# Antibody Fv variants against Microbulbifer TusB

The binder covered a mostly polar surface of TusB, a sulfurtransferase complex subunit from Microbulbifer. The surface spanned helices, a strand and adjoining loops, and carried both acidic and basic side chains.

Target sequence: MTLHIVSKSPYTSSALKECLGAFAQDDSLLLIEDGVYALRHEALETVPSTQIFCLEEDVAARGQQKLAANMDRVEMIDDARWVQLCTQHQPIVSWFR

Starting heavy-chain and light-chain variable domains: VH: QVQLQESGPGLVKPSETLSLTCTVSGFDVDIMQVHWVRQAPGKGLEWLGVINYEGNTKYNTPFTSRLTISVDTSKNQFSLKLSSVTAADTAVYYCARKHTSALAHWGQGTLVTVSS VL: EIVLTQSPDFQSVTPKEKVTITCRASQSVRDNLHWYQQKPDQSPKLLIKHARLLSSGIPSRFSGSGSGTDFTLTINSLEAEDAATYYCQQHDSKPFTFGQGTKLEIK

Predicted complex (target, then binder):
């Protein structure tokens, strides 16, 4: 099971689109940095996992807390939870272009 | 610091409607999910339902016909109404705020007794 | 709905002993299981989130383990103040559910 980490906005980068092209059914998605803007993007509906993770600090810094808090599929996480997720997945793939 | 406080009448007659308010202060209003949990005297915790700040709700199955959870965003208040109450609805009622998937902040609870 | 079954229901314990409480889920909750402590006449207090992550301000004598369906709360070297009722709670799917509780009393 792969942990996919997306750090670029779907509005300025193809990172999310490329990630979804490689995304398997049991994989997980973590949004960090500008990747949290994916919460507004329709492509999120195509993610097969029941849970989408986003880093709480990055969500707050970009004013996305209200959107994230109101989405049932979305779990806002802290650094400790991020480390835990990394121990539960292999490989870990970053999408930043 | 986030604080939650429940308030309500304390005593409700059978068949009437139980009505509670949860007031939130010290807050980050844009990320509130409020859960309602009750505990009958000497018993365990029972999840009732959840509301987000936009007013979207989900109720525990046994309560779907009797329970209404609502929010007044102008007052930072969440409300619970439970209709057609019986003695089985006697409990301490808590509101709790979800943070990082857990119920991290709880109100002090308010006892509601259903009795004639 | 996901049923959480705790064991034991009640345990009389001696200070400084190691205490283990289990929570068994009727289906996998992955790691979406949390532990709460409730002392008499108090609100529940979050102890452990996501099976293993200690909540802020919780003493290191508390630890959690498990994933899927079988979870454990451990108190290493019990203190008198740990006399309370402990609840597991799953956040994997609605309706969210609690275990029936485990009451610890000091001998």
């Amino acid at each position: 099971m792969t942990l996919h980490i997306v750090s670029k906005s779907p509005y300025t980068s193809s990172a999310l689109k490329e990630c979804l092209g490689a995304f398997a059914q049991d994989d997980s998605l973590l949004l960090i940095e500008d990747g949290v803007y994916a919460l507004r993007h329709e492509a999120l509906e195509t993610v097969p996992s029941t849970q989408i993770f986003c880093l709480e600090e990055d969500v707050a810094a970009r004013g996305q807390q209200k959107l994230a808090a109101n989405m049932d599929r979305v779990e806002m996480i802290d650094d400790a939870r991020w480390v835990q997720l990394c121990t539960q997945h292999q490989p870990i793939v970053s999408w930043f272009r | 610091q986030v604080q939650l406080q429940e308030s309500g009448p304390g005593l409700v007659k059978p068949s009437e409607t139980l009505s509670l308010t949860c007031t939130v202060s010290g807050f980050d209003v844009d990320i509130m999910q409020v859960h309602w949990v009750r505990q009958a005297p000497g018993k365990g915790l029972e999840w009732l339902g959840v509301i987000n700040y936009e007013g979207n709700t989900k109720y525990n199955t046994p309560f779907t016909s009797r329970l209404t959870i609502s929010v007044d965003t102008s007052k930072n208040q969440f409300s619970l109404k439970l209709s057609s109450v019986t003695a089985a609805d006697t409990a301490v009622y808590y509101c709790a705020r979800k943070h990082t998937s857990a119920l991290a902040h709880w109100g002090q609870g308010t006892l509601v007794t259903v009795s004639s | 709905e996901i049923v959480l079954t705790q064991s034991p229901d009640f345990q009389s314990v001696t200070p400084k002993e190691k205490v283990t409480i289990t929570c068994r889920a009727s289906q996998s909750v992955r790691d979406n299981l949390h532990w709460y402590q409730q002392k008499p006449d108090q609100s529940p207090k979050l102890l452990i989130k996501h099976a293993r992550l200690l909540s802020s301000g919780i003493p290191s004598r508390f630890s959690g383990s498990g994933s899927g369906t079988d979870f454990t709360l451990t108190i290493n070297s019990l203190e008198a103040e740990d006399a309370a009722t402990y609840y597991c709670q799953q956040h994997d799917s609605k309706p969210f559910t609690f275990g029936q509780g485990t009451k610890l009393e000091i001998k």

All structures and binding outcomes described here came from computation, and none was measured. Residues are numbered sequentially along each chain, not by an antibody numbering scheme. Each trial made one mutation in the current lead, initially the starting design, and was compared with that lead.

Trial 1. Light-chain R30F, in CDR-L1, was predicted to diminish binding and was dropped. The arginine had grazed target T50 and Q51, whereas phenylalanine found no stable contact, and heavy-chain D30 also lost touch with target K66. A flexible polar side chain may have suited these polar neighbours better than a rigid ring.

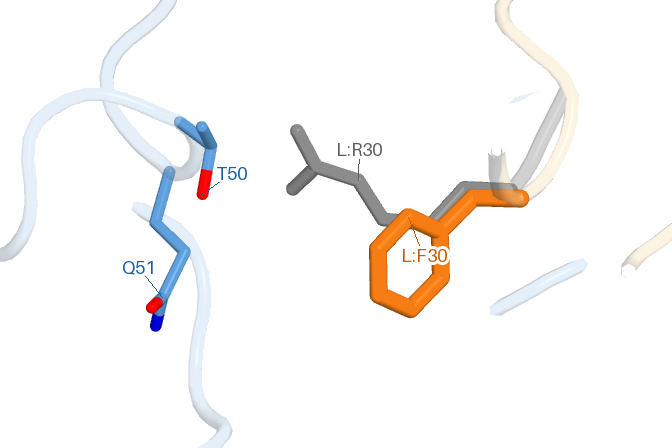
Light-chain R30F near target T50 and Q51, with the old side chain gray, the new one orange and target residues blue. The close-ups each come from a single predicted structure, whose polar contacts are dashed; only those that persist from model to model count as bonds in the text.

Trial 2. Heavy-chain N52R, in CDR-H2, left predicted affinity about the same and was not kept. Asparagine had rested against target N70 and hydrogen-bonded to it. Arginine stayed against N70 without that bond and reached target D72 to form a salt bridge, so the gain and loss plausibly cancelled.

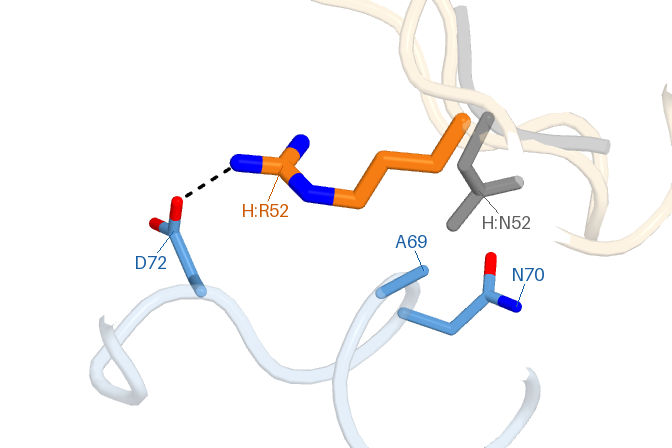
Heavy-chain N52R with target A69, N70 and D72.

Trial 3. Light-chain R52P, in CDR-L2, was level with the current lead by the score, and the lead stood. Both arginine and proline only brushed target Q84, which suggested that the long, charged side chain had contributed little.

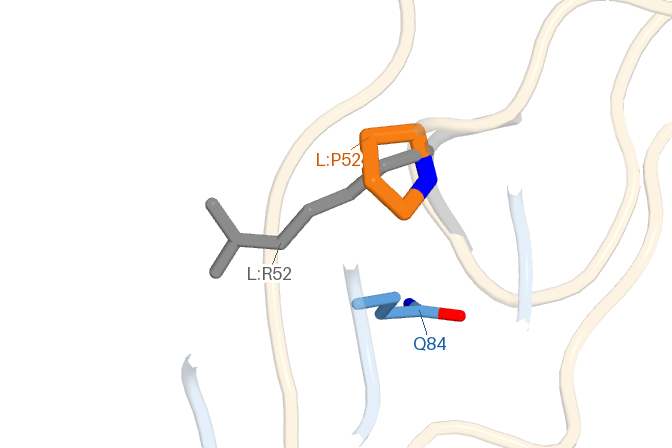
Light-chain R52P with target Q84.

Trial 4. With heavy-chain N52D, the design was predicted to bind about as well as before, and asparagine was retained. Aspartate, similar in shape but negatively charged, still lay against target N70 but made no hydrogen bond to it. Together with the arginine result, this implied that the bond was not essential.

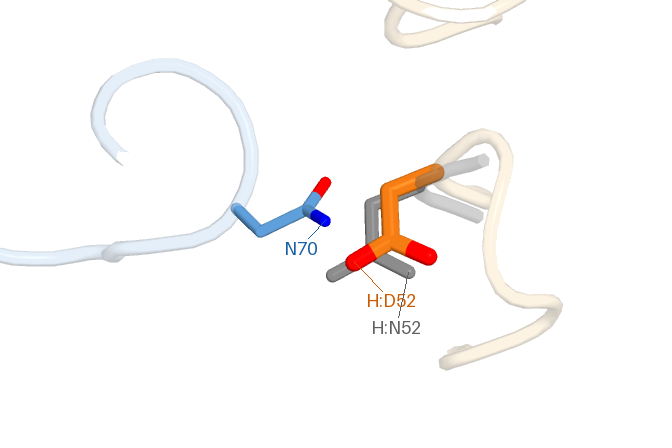
Heavy-chain N52D with target N70.

Trial 5. Heavy-chain D30W, in CDR-H1, made no clear difference to predicted binding and was set aside. Tryptophan leaned on target K66 just as aspartate had. The much larger ring found no additional partner, which may be why its bulk brought no benefit.

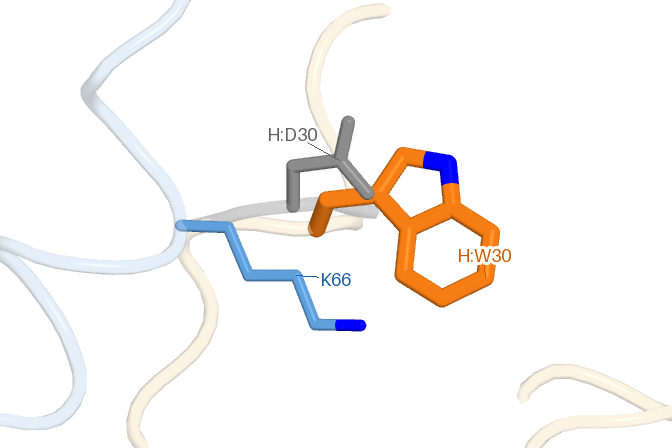
Heavy-chain D30W with target K66.

Trial 6. Predicted affinity held steady with light-chain R52L, and the current lead stayed in place. Leucine, like arginine, made only glancing contact with target Q84. A hydrophobic side chain generally helps when it can be buried, and this position seemed to offer little cover.

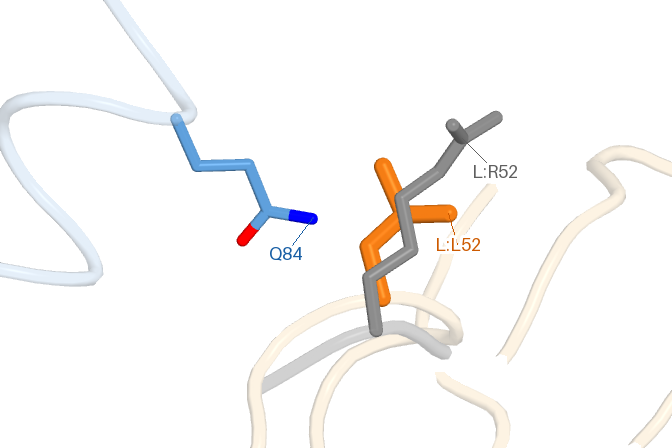
Light-chain R52L with target Q84.

Trial 7. Light-chain N32Y, in CDR-L1, was predicted to boost binding, and the variant became the current lead. Asparagine had scarcely reached target E75 and R81. Tyrosine lay against E75 and hydrogen-bonded to target Q51, E75 and R81. The gain probably came from reach: the ring carries a hydroxyl that can both donate and accept hydrogen bonds, a good match for a cluster of amide, acidic and basic groups.

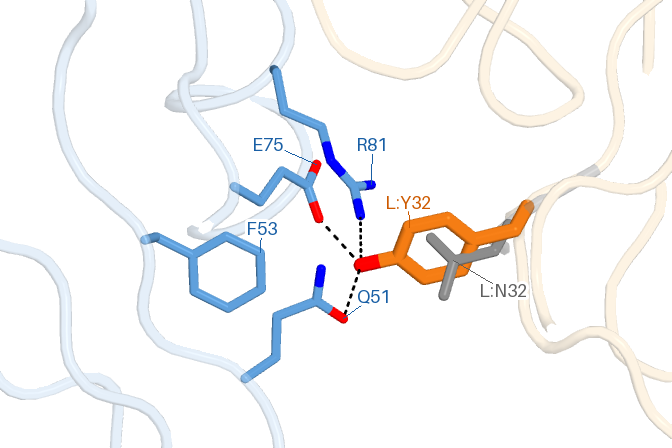
Light-chain N32Y with target Q51, F53, E75 and R81.

Trial 8. Heavy-chain S101N, in CDR-H3, was neither superior nor inferior by the score and was not adopted. Serine's hydrogen bond to target E75 gave way to simple packing of asparagine against the same residue. Either small polar side chain appeared adequate.

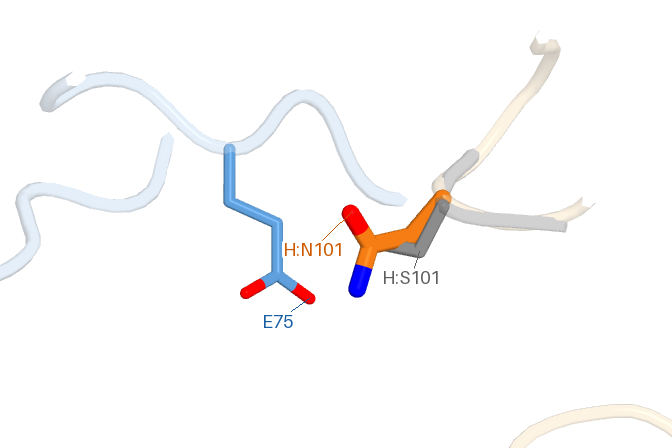
Heavy-chain S101N with target E75.

Trial 9. Light-chain R52H left predicted binding essentially unchanged, so arginine stayed. Histidine remained at the fringe of target Q84, as arginine had. Elsewhere the salt bridge between light-chain K94 and target D72 disappeared without evident cost, hinting that it carried little weight.

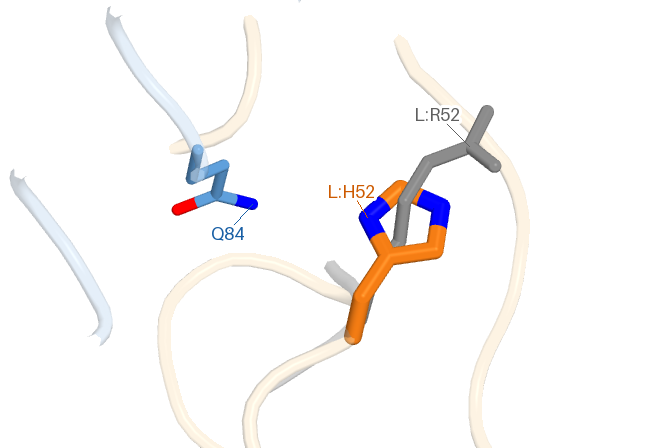
Light-chain R52H with target Q84.

Trial 10. Predicted affinity decreased with heavy-chain T100D, in CDR-H3, and the mutation was discarded. Threonine had lightly touched target E56, M76 and D78, while aspartate placed a negative charge close to target E75 and D78. Repulsion from this acidic stretch was the likely cause, and a new contact between heavy-chain Y53 and target N70 did not make up for the loss.

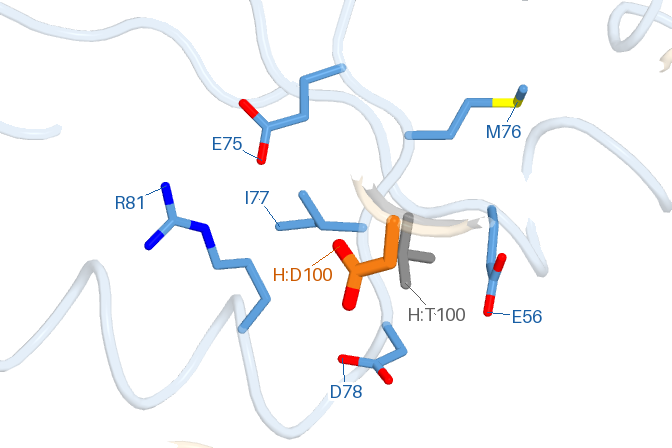
Heavy-chain T100D with target E56, E75, M76, I77, D78 and R81.

Trial 11. The variant carrying light-chain H50E, in CDR-L2, was predicted to bind far worse and was rejected. Histidine had sat against target R81 and made a backbone hydrogen bond with target Q84. With glutamate the complex could not be modelled reliably, so there were no new contacts to interpret. An acid near target E75 may have been unfavorable despite the neighbouring R81, but that remained conjecture.

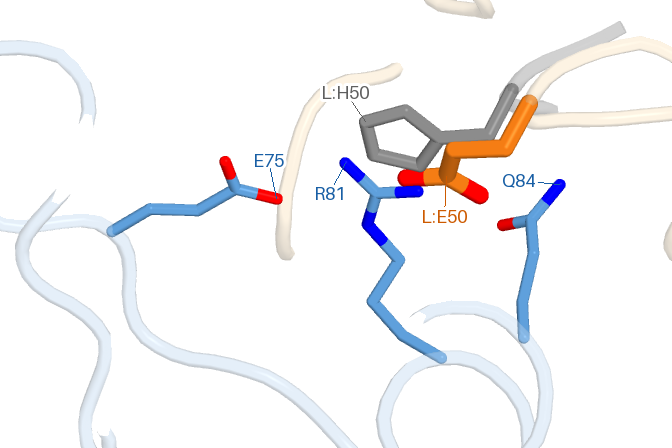
Light-chain H50E with target E75, R81 and Q84.

Trial 12. Heavy-chain T100L was superior by the score and joined light-chain N32Y in the current lead. Where threonine had made only marginal contact, leucine settled against target E56, M76, I77 and D78. It probably covered the nonpolar surface of M76 and I77 and the carbon portions of the flanking acids, without the charge that aspartate had brought to this position.

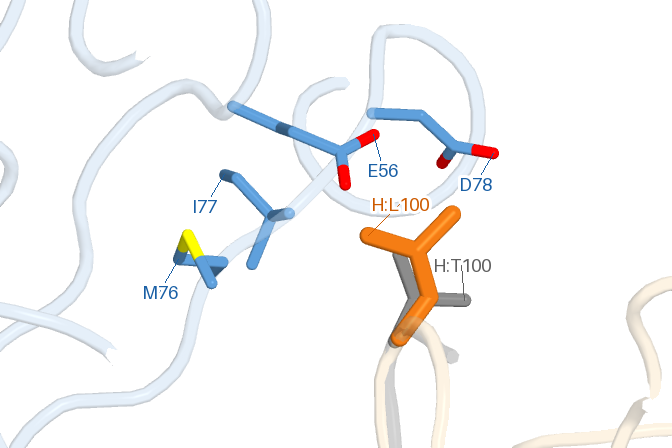
Heavy-chain T100L with target E56, M76, I77 and D78.

Trial 13. Heavy-chain H99I, in CDR-H3, was predicted to diminish binding sharply, and histidine was kept. Histidine had pressed against target E56 and hydrogen-bonded to it, whereas isoleucine held no lasting contact with the target. An aliphatic side chain has no donor to offer a carboxylate, which likely explained why a hydrophobic residue failed here although one had helped next door.

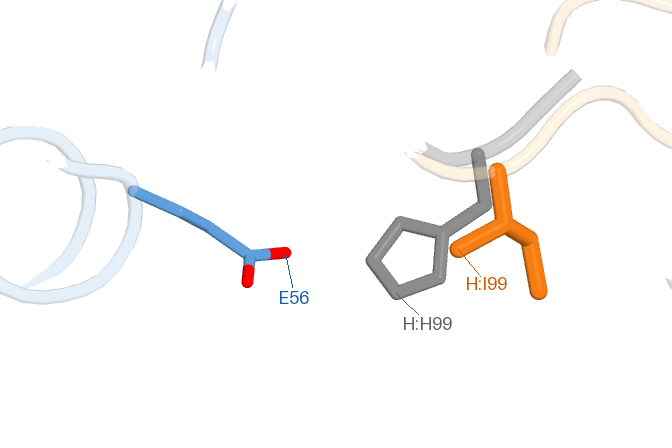
Heavy-chain H99I with target E56.

Trial 14. With heavy-chain Y53S, in CDR-H2, predicted affinity increased, and the mutation was carried into the current lead. Tyrosine had engaged target N70 through a backbone hydrogen bond. Serine preserved that bond and also hydrogen-bonded to N70 through its side chain. Its hydroxyl, close to the backbone, was apparently better placed for this nearby amide than one at the far end of a ring.

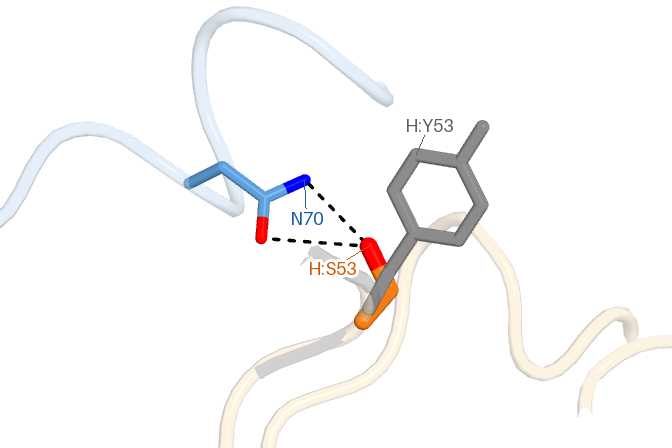
Heavy-chain Y53S with target N70.

Trial 15. Heavy-chain I31F, in CDR-H1, roughly tied with the current lead by the score and was not taken forward. Isoleucine and phenylalanine both lay across target Q65 and K66. This helical surface seemed to accept either hydrophobic shape without rewarding the larger one.

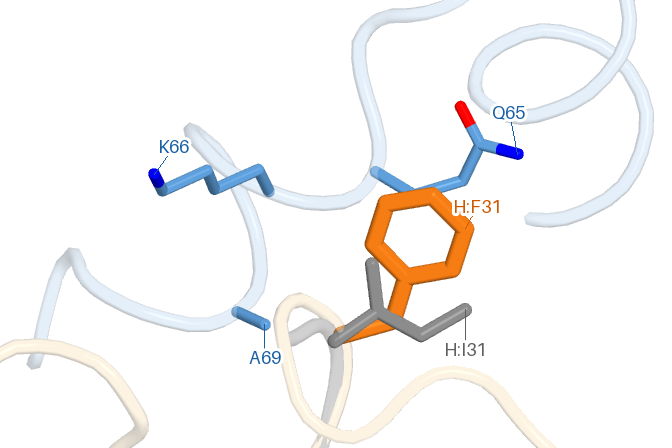
Heavy-chain I31F with target Q65, K66 and A69.

Trial 16. Light-chain L53I, in CDR-L2, had no appreciable effect on predicted affinity, and leucine remained. Both isomers nestled against target A80, R81 and Q84, so the position of the branch appeared to matter little.

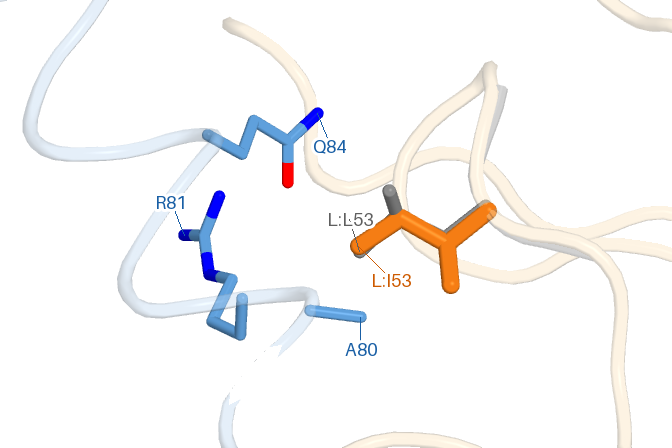
Light-chain L53I with target A80, R81 and Q84.

Trial 17. The light-chain R52S variant was predicted to bind much like the current lead and did not replace it. Serine turned arginine's faint contact with target Q84 into a hydrogen bond. A bond at the edge of an interface competes with water, which could explain the lack of a net gain.

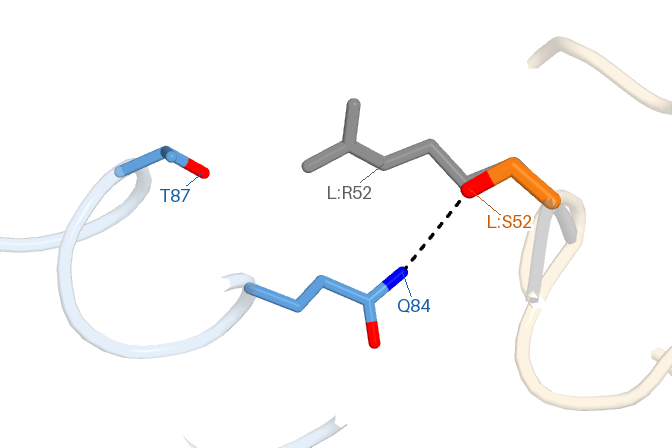
Light-chain R52S with target Q84 and T87.

Trial 18. Heavy-chain S53H was inferior by the score, so serine was retained. Histidine touched target K66 and still hydrogen-bonded to target N70, but the backbone bond to N70 was gone. Heavy-chain N52 also stopped packing against N70, and heavy-chain E54 exchanged its backbone bond to that residue for a side-chain one. The ring seemed to disturb the fit of the loop around N70, and neither it nor tyrosine served as well as serine.

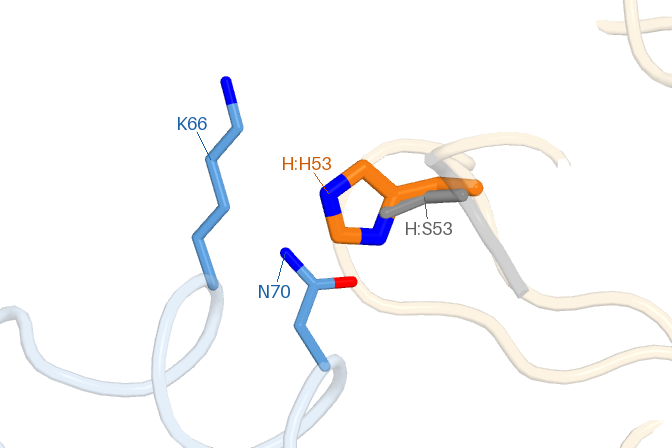
Heavy-chain S53H with target K66 and N70.

The best design overall was the lead from trial 14, which combined light-chain N32Y with heavy-chain T100L and Y53S. It was predicted to bind far better than the starting design, and its interface was modelled with confidence.

Final sequences: VH: QVQLQESGPGLVKPSETLSLTCTVSGFDVDIMQVHWVRQAPGKGLEWLGVINSEGNTKYNTPFTSRLTISVDTSKNQFSLKLSSVTAADTAVYYCARKHLSALAHWGQGTLVTVSS VL: EIVLTQSPDFQSVTPKEKVTITCRASQSVRDYLHWYQQKPDQSPKLLIKHARLLSSGIPSRFSGSGSGTDFTLTINSLEAEDAATYYCQQHDSKPFTFGQGTKLEIK

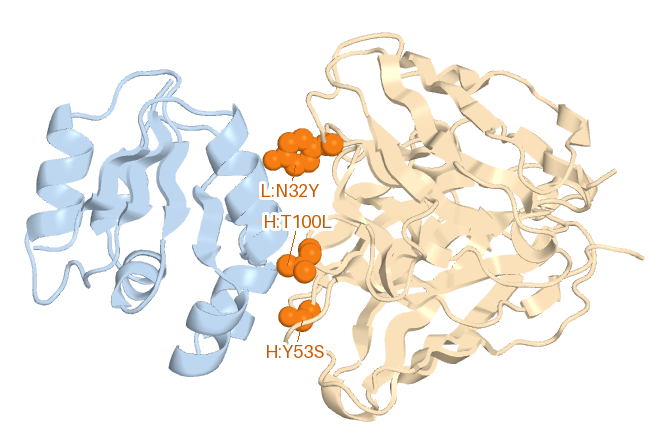
The whole final complex, with the target pale blue, the binder pale orange and the side chains that differ from the start as orange spheres.

On the heavy-chain side, the predictions favored a hydrogen-bonding histidine at position 99 facing target E56, an uncharged hydrophobic leucine at 100 over target M76 and I77, and a small serine at 53 within the loop that held target N70. On the light-chain side, they favored a long, hydroxyl-tipped tyrosine at 32 among target Q51, E75 and R81, and histidine at 50 against R81. Salt bridges from light-chain D31 to target R81 and from light-chain framework K49 to target D78 appeared in both the starting and final models, though no trial tested them.

The predictions tolerated the substitutions tried at heavy-chain 30, 31, 52 and 101 and at light-chain 52 and 53, but rewarded none. They argued most strongly against isoleucine at heavy-chain 99 and glutamate at light-chain 50, and also against an acid at heavy-chain 100, a ring at heavy-chain 53 and phenylalanine in place of light-chain R30. Overall, they favored uncharged side chains sized to reach their partners, with no added negative charge near target E75 and D78.